Binder mutations against a teleost PDZ domain

The binder covers a patch of strands and flanking loops on a PDZ domain-containing protein from Teleostei. The strands offer aromatic and other nonpolar side chains, while the loops carry glycines and several charged residues.

Target: MGTGDYICVTVHGGAPWGFSLREGEGDAYRRLQVYQVEGGGHASLAGICEGDEVVSLNGESCGELSLPKAYALIDASVDCLQLLVKR

Starting binder: QRAKLLKILREEFEEYAAIFAEMAASGDAEEAREILSSEDFNTMMNMFLYFYNEPPAEEEFSEEEEELLKQMKQLFRIITNLLFEALRNQ

Predicted starting complex, target first:
Amino acid sequence: MGTGDYICVTVHGGAPWGFSLREGEGDAYRRLQVYQVEGGGHASLAGICEGDEVVSLNGESCGELSLPKAYALIDASVDCLQLLVKR
Amino acid sequence: QRAKLLKILREEFEEYAAIFAEMAASGDAEEAREILSSEDFNTMMNMFLYFYNEPPAEEEFSEEEEELLKQMKQLFRIITNLLFEALRNQ
Repeated sequence: MGTGDYICVTVHGGAPWGFSLREGEGDAYRRLQVYQVEGGGHASLAGICEGDEVVSLNGESCGELSLPKAYALIDASVDCLQLLVKR
Repeated sequence: QRAKLLKILREEFEEYAAIFAEMAASGDAEEAREILSSEDFNTMMNMFLYFYNEPPAEEEFSEEEEELLKQMKQLFRIITNLLFEALRNQ
């Protein structure tokens, strides 16, 4: 077990995906984090956890994405979301 | 020196891109997951993300450093595509 493990997660099932994002605080400025995960929702079943830092979303680096742009990518996704997260 | 470190990171990204390409071709999802949890991969990614997120640096990146970062961004996209391909299961 390593602190800060990188995990590839594919969320299936379409909207509602069952999670929310927020921008990080302090040293995590401009980093996106999973904020709330709905129990039993698509994201929860795929293994997304609160506090996961979103490193990549559908192949796009979230380090260059504002929160609105990240949600736009999510909203454009129909059948699945591909996330690389740092836990 | 920062430029030397960025060159080392780029070389590491190139190595991992080749490794994940082999795993995507073979469909070896378990090995891909083991690499994602490895200390060496995590260290490389943590260093990349530090430079990738516009740091509040006192010094601007040189033209050479900007080109290295651009190349690593392209490699990062390639690596992530190969990772998801390697992890795709029926």

All structures and binding outcomes here come from computation, and none is measured.

In the starting design, binder L36, N42, M45 and L49 gather around target Y6, and binder N46 hydrogen bonds to Y6 and K86. Binder L36, L83, F84 and L87 cover target C8, and binder F76 rests on V55, S56, S61 and L84. Binder K73 and R77 form salt bridges with target E64 and E60. Mutations are always in the binder, and each mutant is compared with the reference, the best design so far.

With L75I, predicted affinity holds. Neither side chain makes lasting contact with the target from this spot in helix 4, and the reference stays.

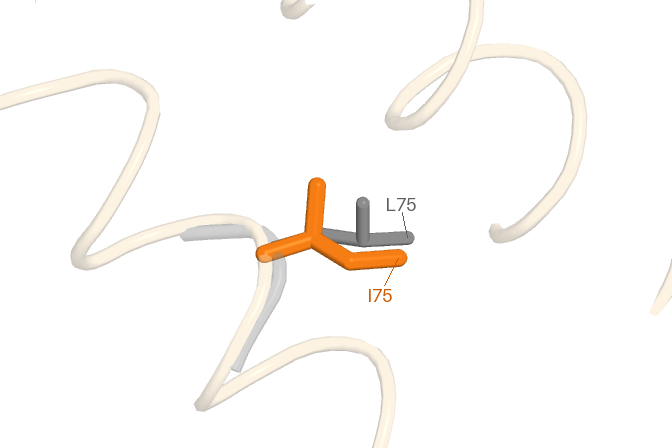
L75I, with the old side chain gray and the new one orange; target residues, blue in these close-ups, are too distant to be drawn. In every panel, a dashed line is a polar contact in that particular model; only those that persist from model to model count as bonds in the text.

The N53R mutant is predicted to grip about as tightly as the reference. In helix 3, asparagine only grazes target R31 and G63. Arginine forms a salt bridge with target E53 but lies against the positive R31, so attraction and repulsion may cancel. It is not kept.

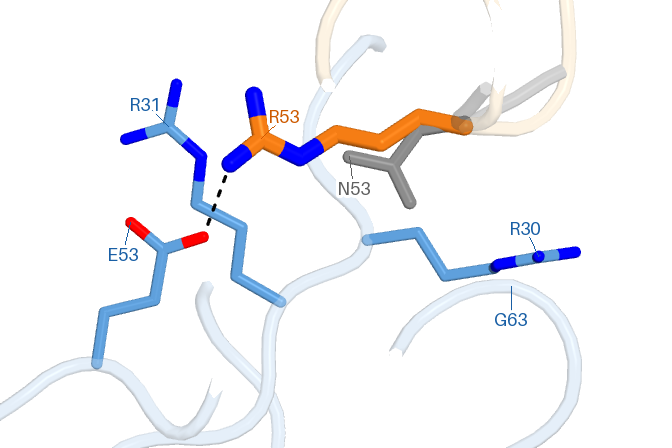
N53R with target R30, R31, E53 and G63.

The binder with F41H is a far weaker predicted hit, and cannot be placed reliably on the target. F41, in helix 3, only brushes target Y6, which hardly explains the loss. A polar ring may disturb the binder's own packing.

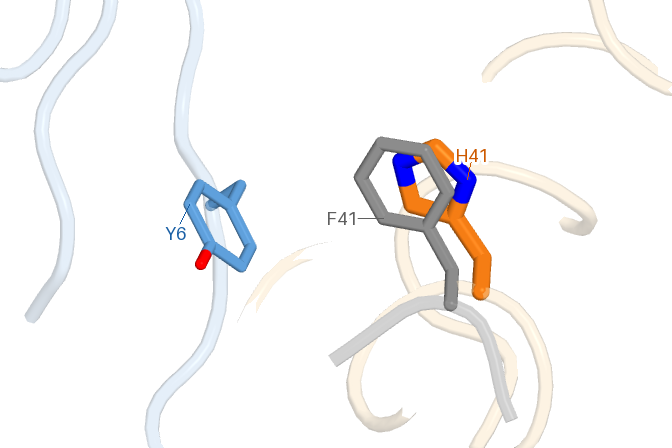
F41H with target Y6.

As a result of N42Y and L49A, predicted affinity falls sharply, and no dependable complex emerges. Both original helix 3 residues lie against target Y6, and L49 also reaches V55. Tyrosine may crowd the site or alanine may leave a gap, but the effects cannot be separated.

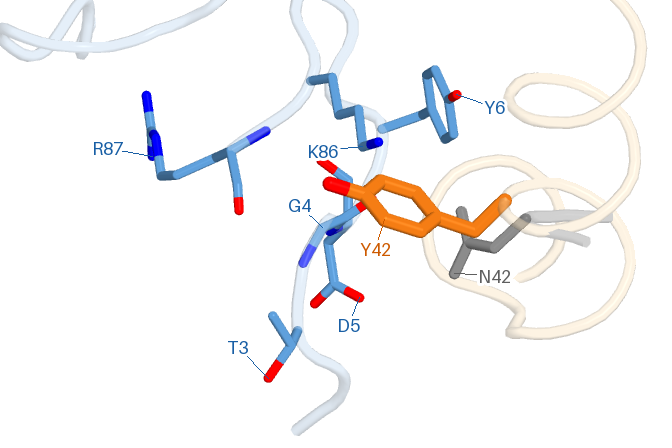
N42Y laid onto the earlier pose, with target G4, Y6 and K86.

The Y52E mutant is predicted to grip more tightly and becomes the reference. Tyrosine in helix 3 lies across target S61, G63 and E64, hydrogen bonding to E64. Glutamate still touches G63 but bonds to S61, while binder L36 loses contact with target C8. A carboxylate accepting a bond from serine may suit this loop better than a bulky ring.

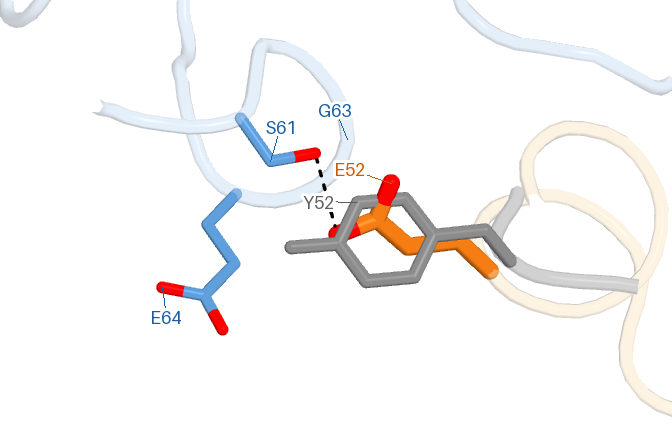
Y52E with target S61, G63 and E64.

The binder with N46Y and F76Y is a much weaker predicted hit, with no reliable placement. N46 hydrogen bonds to target Y6 and K86, and F76 sits against the strand bearing V55 and S56. Extra bulk at 46 or a buried hydroxyl at 76 could be responsible.

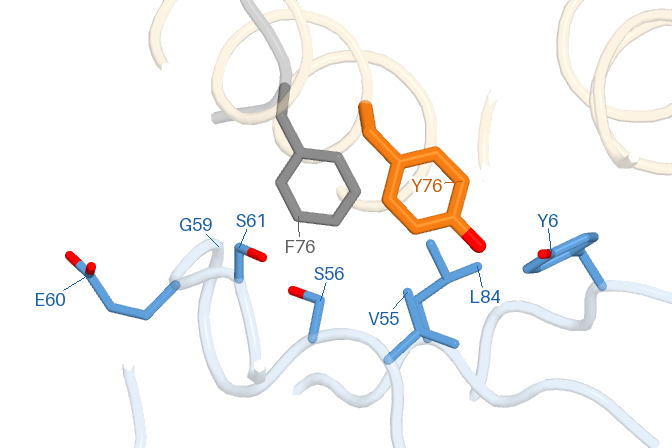
F76Y laid onto the earlier pose, with target V55, S56, S61 and L84.

With M44F, L49E, E58S and T80V together, predicted affinity increases, and all four enter the reference. Position 49 exchanges packing on target Y6 and V55 for a salt bridge with R31, despite the nearby negative charge of target E53. Positions 44 and 58 have no persistent target contact before or after, and 80 only skims target S56, G59 and L84.

Elsewhere, binder L36 regains target C8 and binder F48 meets S61, while binder N42 leaves Y6 and N46 loses its hydrogen bonds. The salt bridge is a plausible contributor, but no single mutation can take the credit.

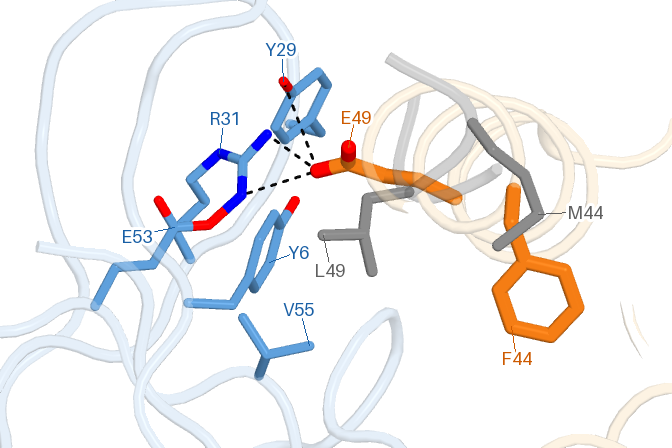
L49E and M44F with target Y6, Y29, R31, E53 and V55.

The N42H mutant grips about as tightly in the prediction and is not kept. Asparagine now touches target G2. Histidine adds packing on Y6 and a hydrogen bond to the G4 backbone, and binder E39 reaches target M1. These contacts, mostly with a possibly mobile chain end, bring no evident gain.

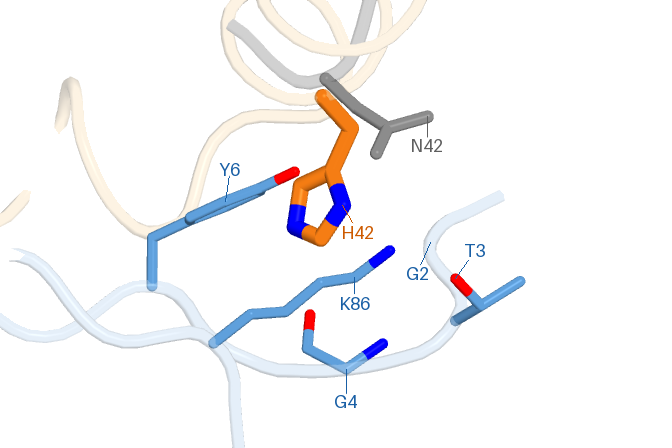
N42H with target G2, G4 and Y6.

The binder with L36H and F84W is a far weaker predicted hit, and its position on the target is uncertain. L36 in helix 2 covers target Y6 and C8, while F84 in helix 4 covers C8, Q82 and L83. Either histidine's polarity or tryptophan's size could spoil this snug patch.

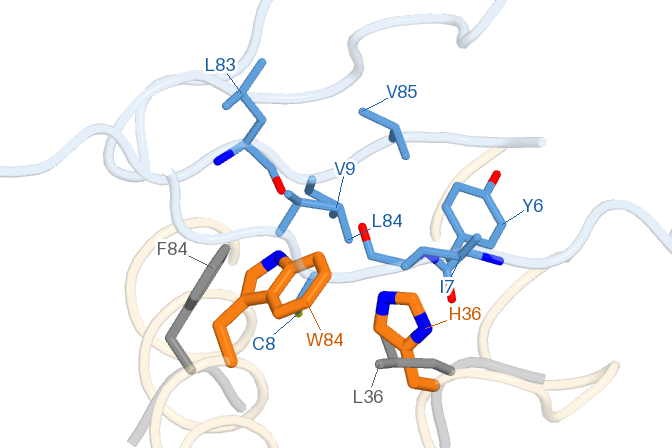
F84W and L36H laid onto the earlier pose, with target Y6, C8 and L83.

As a result of L36F, F41L, E52A and N53K, predicted affinity drops steeply, leaving no trustworthy complex. In the reference, L36 and F41 both lean on target Y6, E52 bonds to S61, and N53 touches Y29. The mutations reshape the nonpolar cluster and remove the carboxylate at once, so the cause is unresolved.

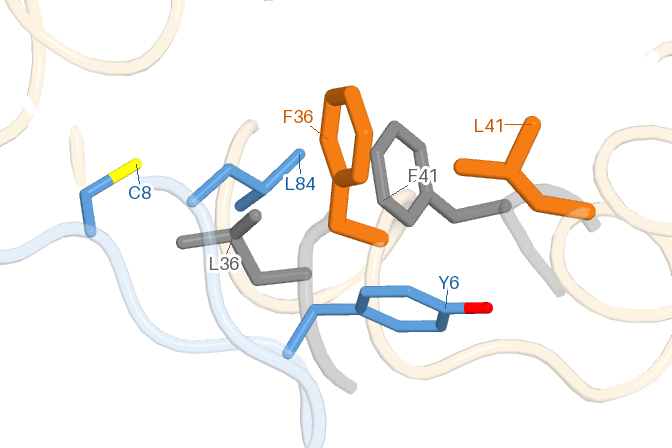
L36F and F41L laid onto the earlier pose, with target Y6, C8 and L84.

The mutant with P56A and R77K is predicted to grip more tightly, and both are carried forward. Lysine preserves arginine's salt bridge with target E60 and also settles against G59, although binder E52 now lies near the similarly charged target E64. Loop position 56 stays clear of the target. A better fit for lysine or a freer binder loop might explain the gain.

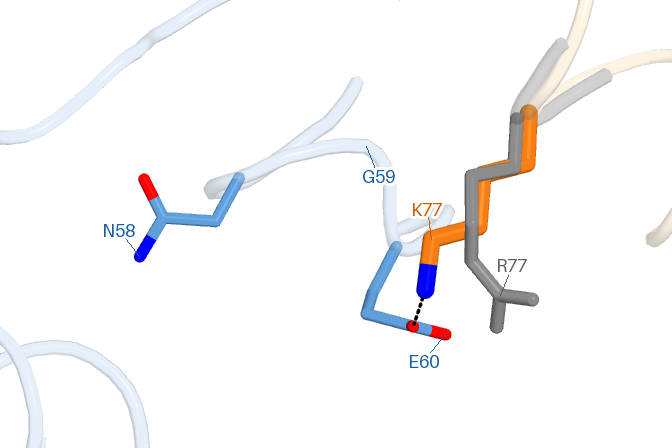
R77K with target N58, G59 and E60.

The binder with N46D is a comparable predicted hit and is not kept. Position 46 has already lost its hydrogen bonds to the target, and aspartate makes no new ones.

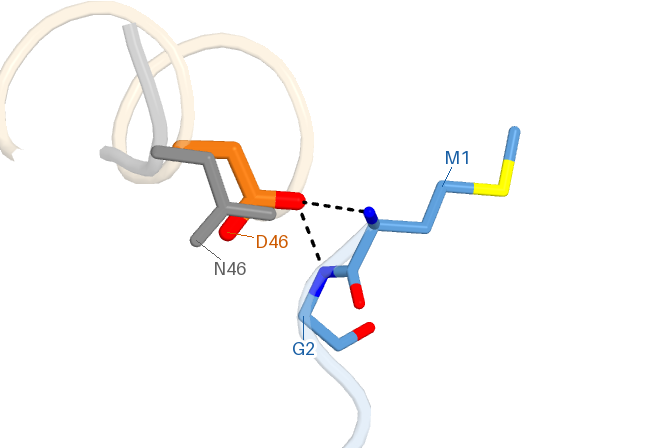
N46D with target M1 and G2.

With K4A, predicted affinity holds, as does the reference. Neither residue engages the target from helix 1, so this charge appears dispensable.

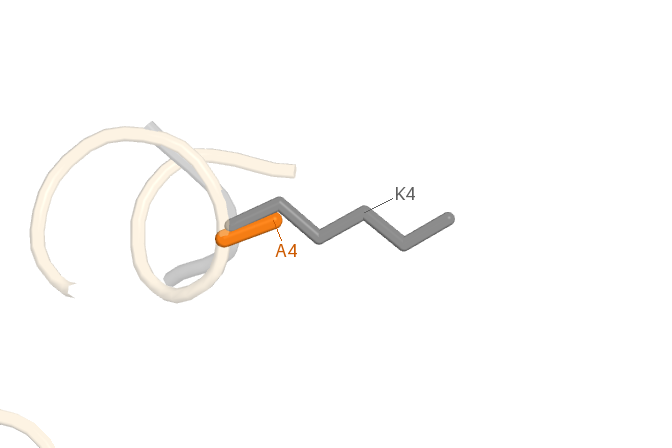
K4A, with no target residue near enough to draw.

The mutant with E52D, K73L, F76M and F84L is predicted to grip far less tightly, and has no dependable placement. It shortens the side chain bonded to target S61 and removes the charge paired with E64. It also replaces the rings lying on target S56 and S61 and on C8, V9, Q82 and L83. Any of these losses could matter.

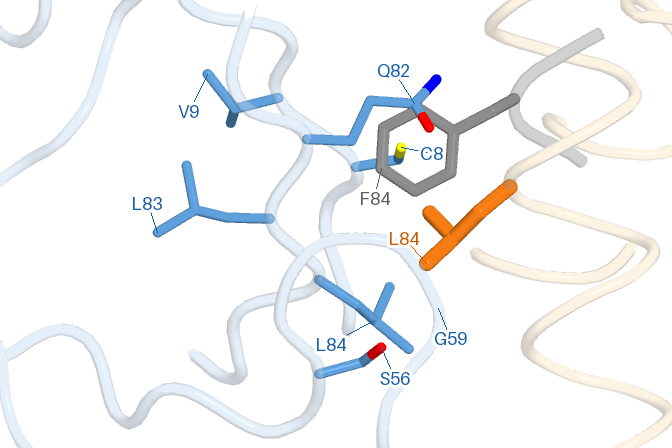
F84L with target C8, V9, Q82 and L83.

The binder with I8R and N46D is a comparable predicted hit. Neither position holds a lasting target contact before or after mutation, and the reference stays.

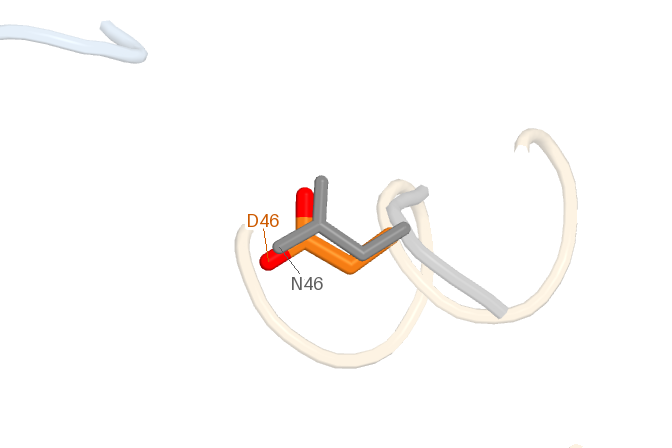
N46D, with no target residue near enough to draw.

With N53R on the present reference, predicted affinity holds. Asparagine rests on target Y29, whereas arginine hydrogen bonds to its backbone and again approaches R31. Repulsion may offset the new bond, and the mutation is not kept.

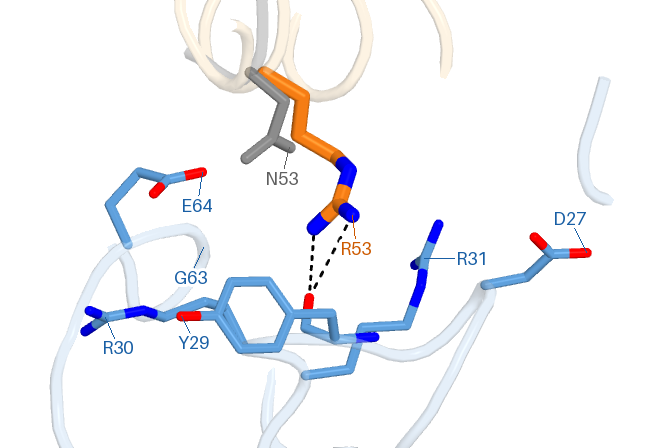
N53R with target Y29, R30 and R31.

The mutant with N46D and N81D is predicted to grip about as tightly and is set aside. Position 46 remains free, and 81 grazes target G59 either way. Binder K77 trades its salt bridge with target E60 for a hydrogen bond to the N58 backbone, and binder E52 is no longer close to target E64. That salt bridge therefore seems replaceable.

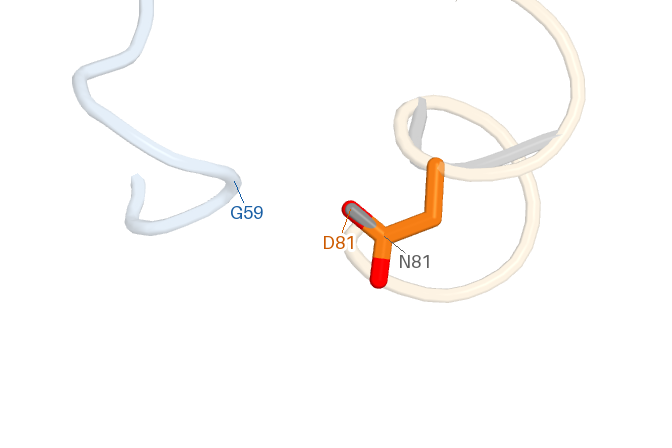
N81D with target G59.

The binder with N53S, K77I, F84L and L87Q is a much weaker predicted hit, without a reliable complex. N53 touches target Y29, K77 pairs with E60, and F84 and L87 cover C8. Thinning that nonpolar cover is a plausible cause, though it is not isolated here.

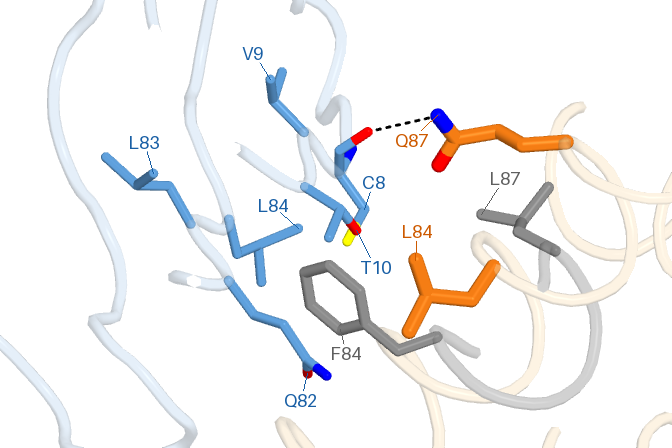
F84L and L87Q with target C8, V9, Q82 and L83.

With E49D, predicted affinity holds, and glutamate stays. Aspartate keeps the salt bridge with target R31 and avoids the close approach to E53. The negative charge appears to matter more than its reach.

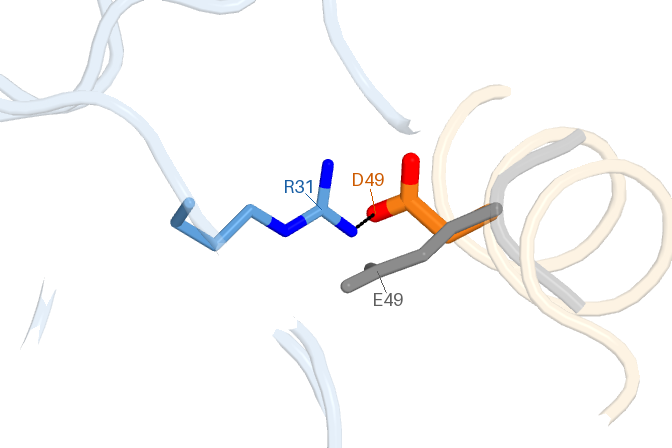
E49D with target R31.

The best design carries M44F, L49E, Y52E, P56A, E58S, R77K and T80V. It is predicted to bind far better than the start, with a confidently modelled interface.

Final binder: QRAKLLKILREEFEEYAAIFAEMAASGDAEEAREILSSEDFNTFMNMFEYFENEPAASEEFSEEEEELLKQMKQLFKIIVNLLFEALRNQ

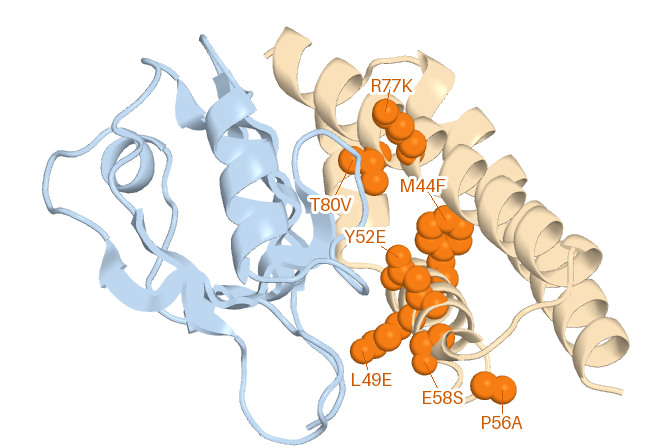
The final complex, with the target pale blue, the binder pale orange and side chains that differ from the start as orange spheres.

The predictions favor nonpolar cover over the target's strands: binder L36, F41 and M45 on Y6, binder L36, F84 and L87 on C8, and binder F76 on S56 and S61. Around this they favor polar partners: an acid at binder 49 for target R31, glutamate at 52 for S61, and lysines at 73 and 77 for E64 and E60. Of the gains, only Y52E is isolated.

They disfavor histidine at binder 41, and every mutant altering 36, 76 or 84 fares much worse, although each includes other mutations. Extra contacts from histidine at 42 or arginine at 53 bring no predicted benefit, nor do the neutral substitutions at 4, 8 and 75, away from the interface.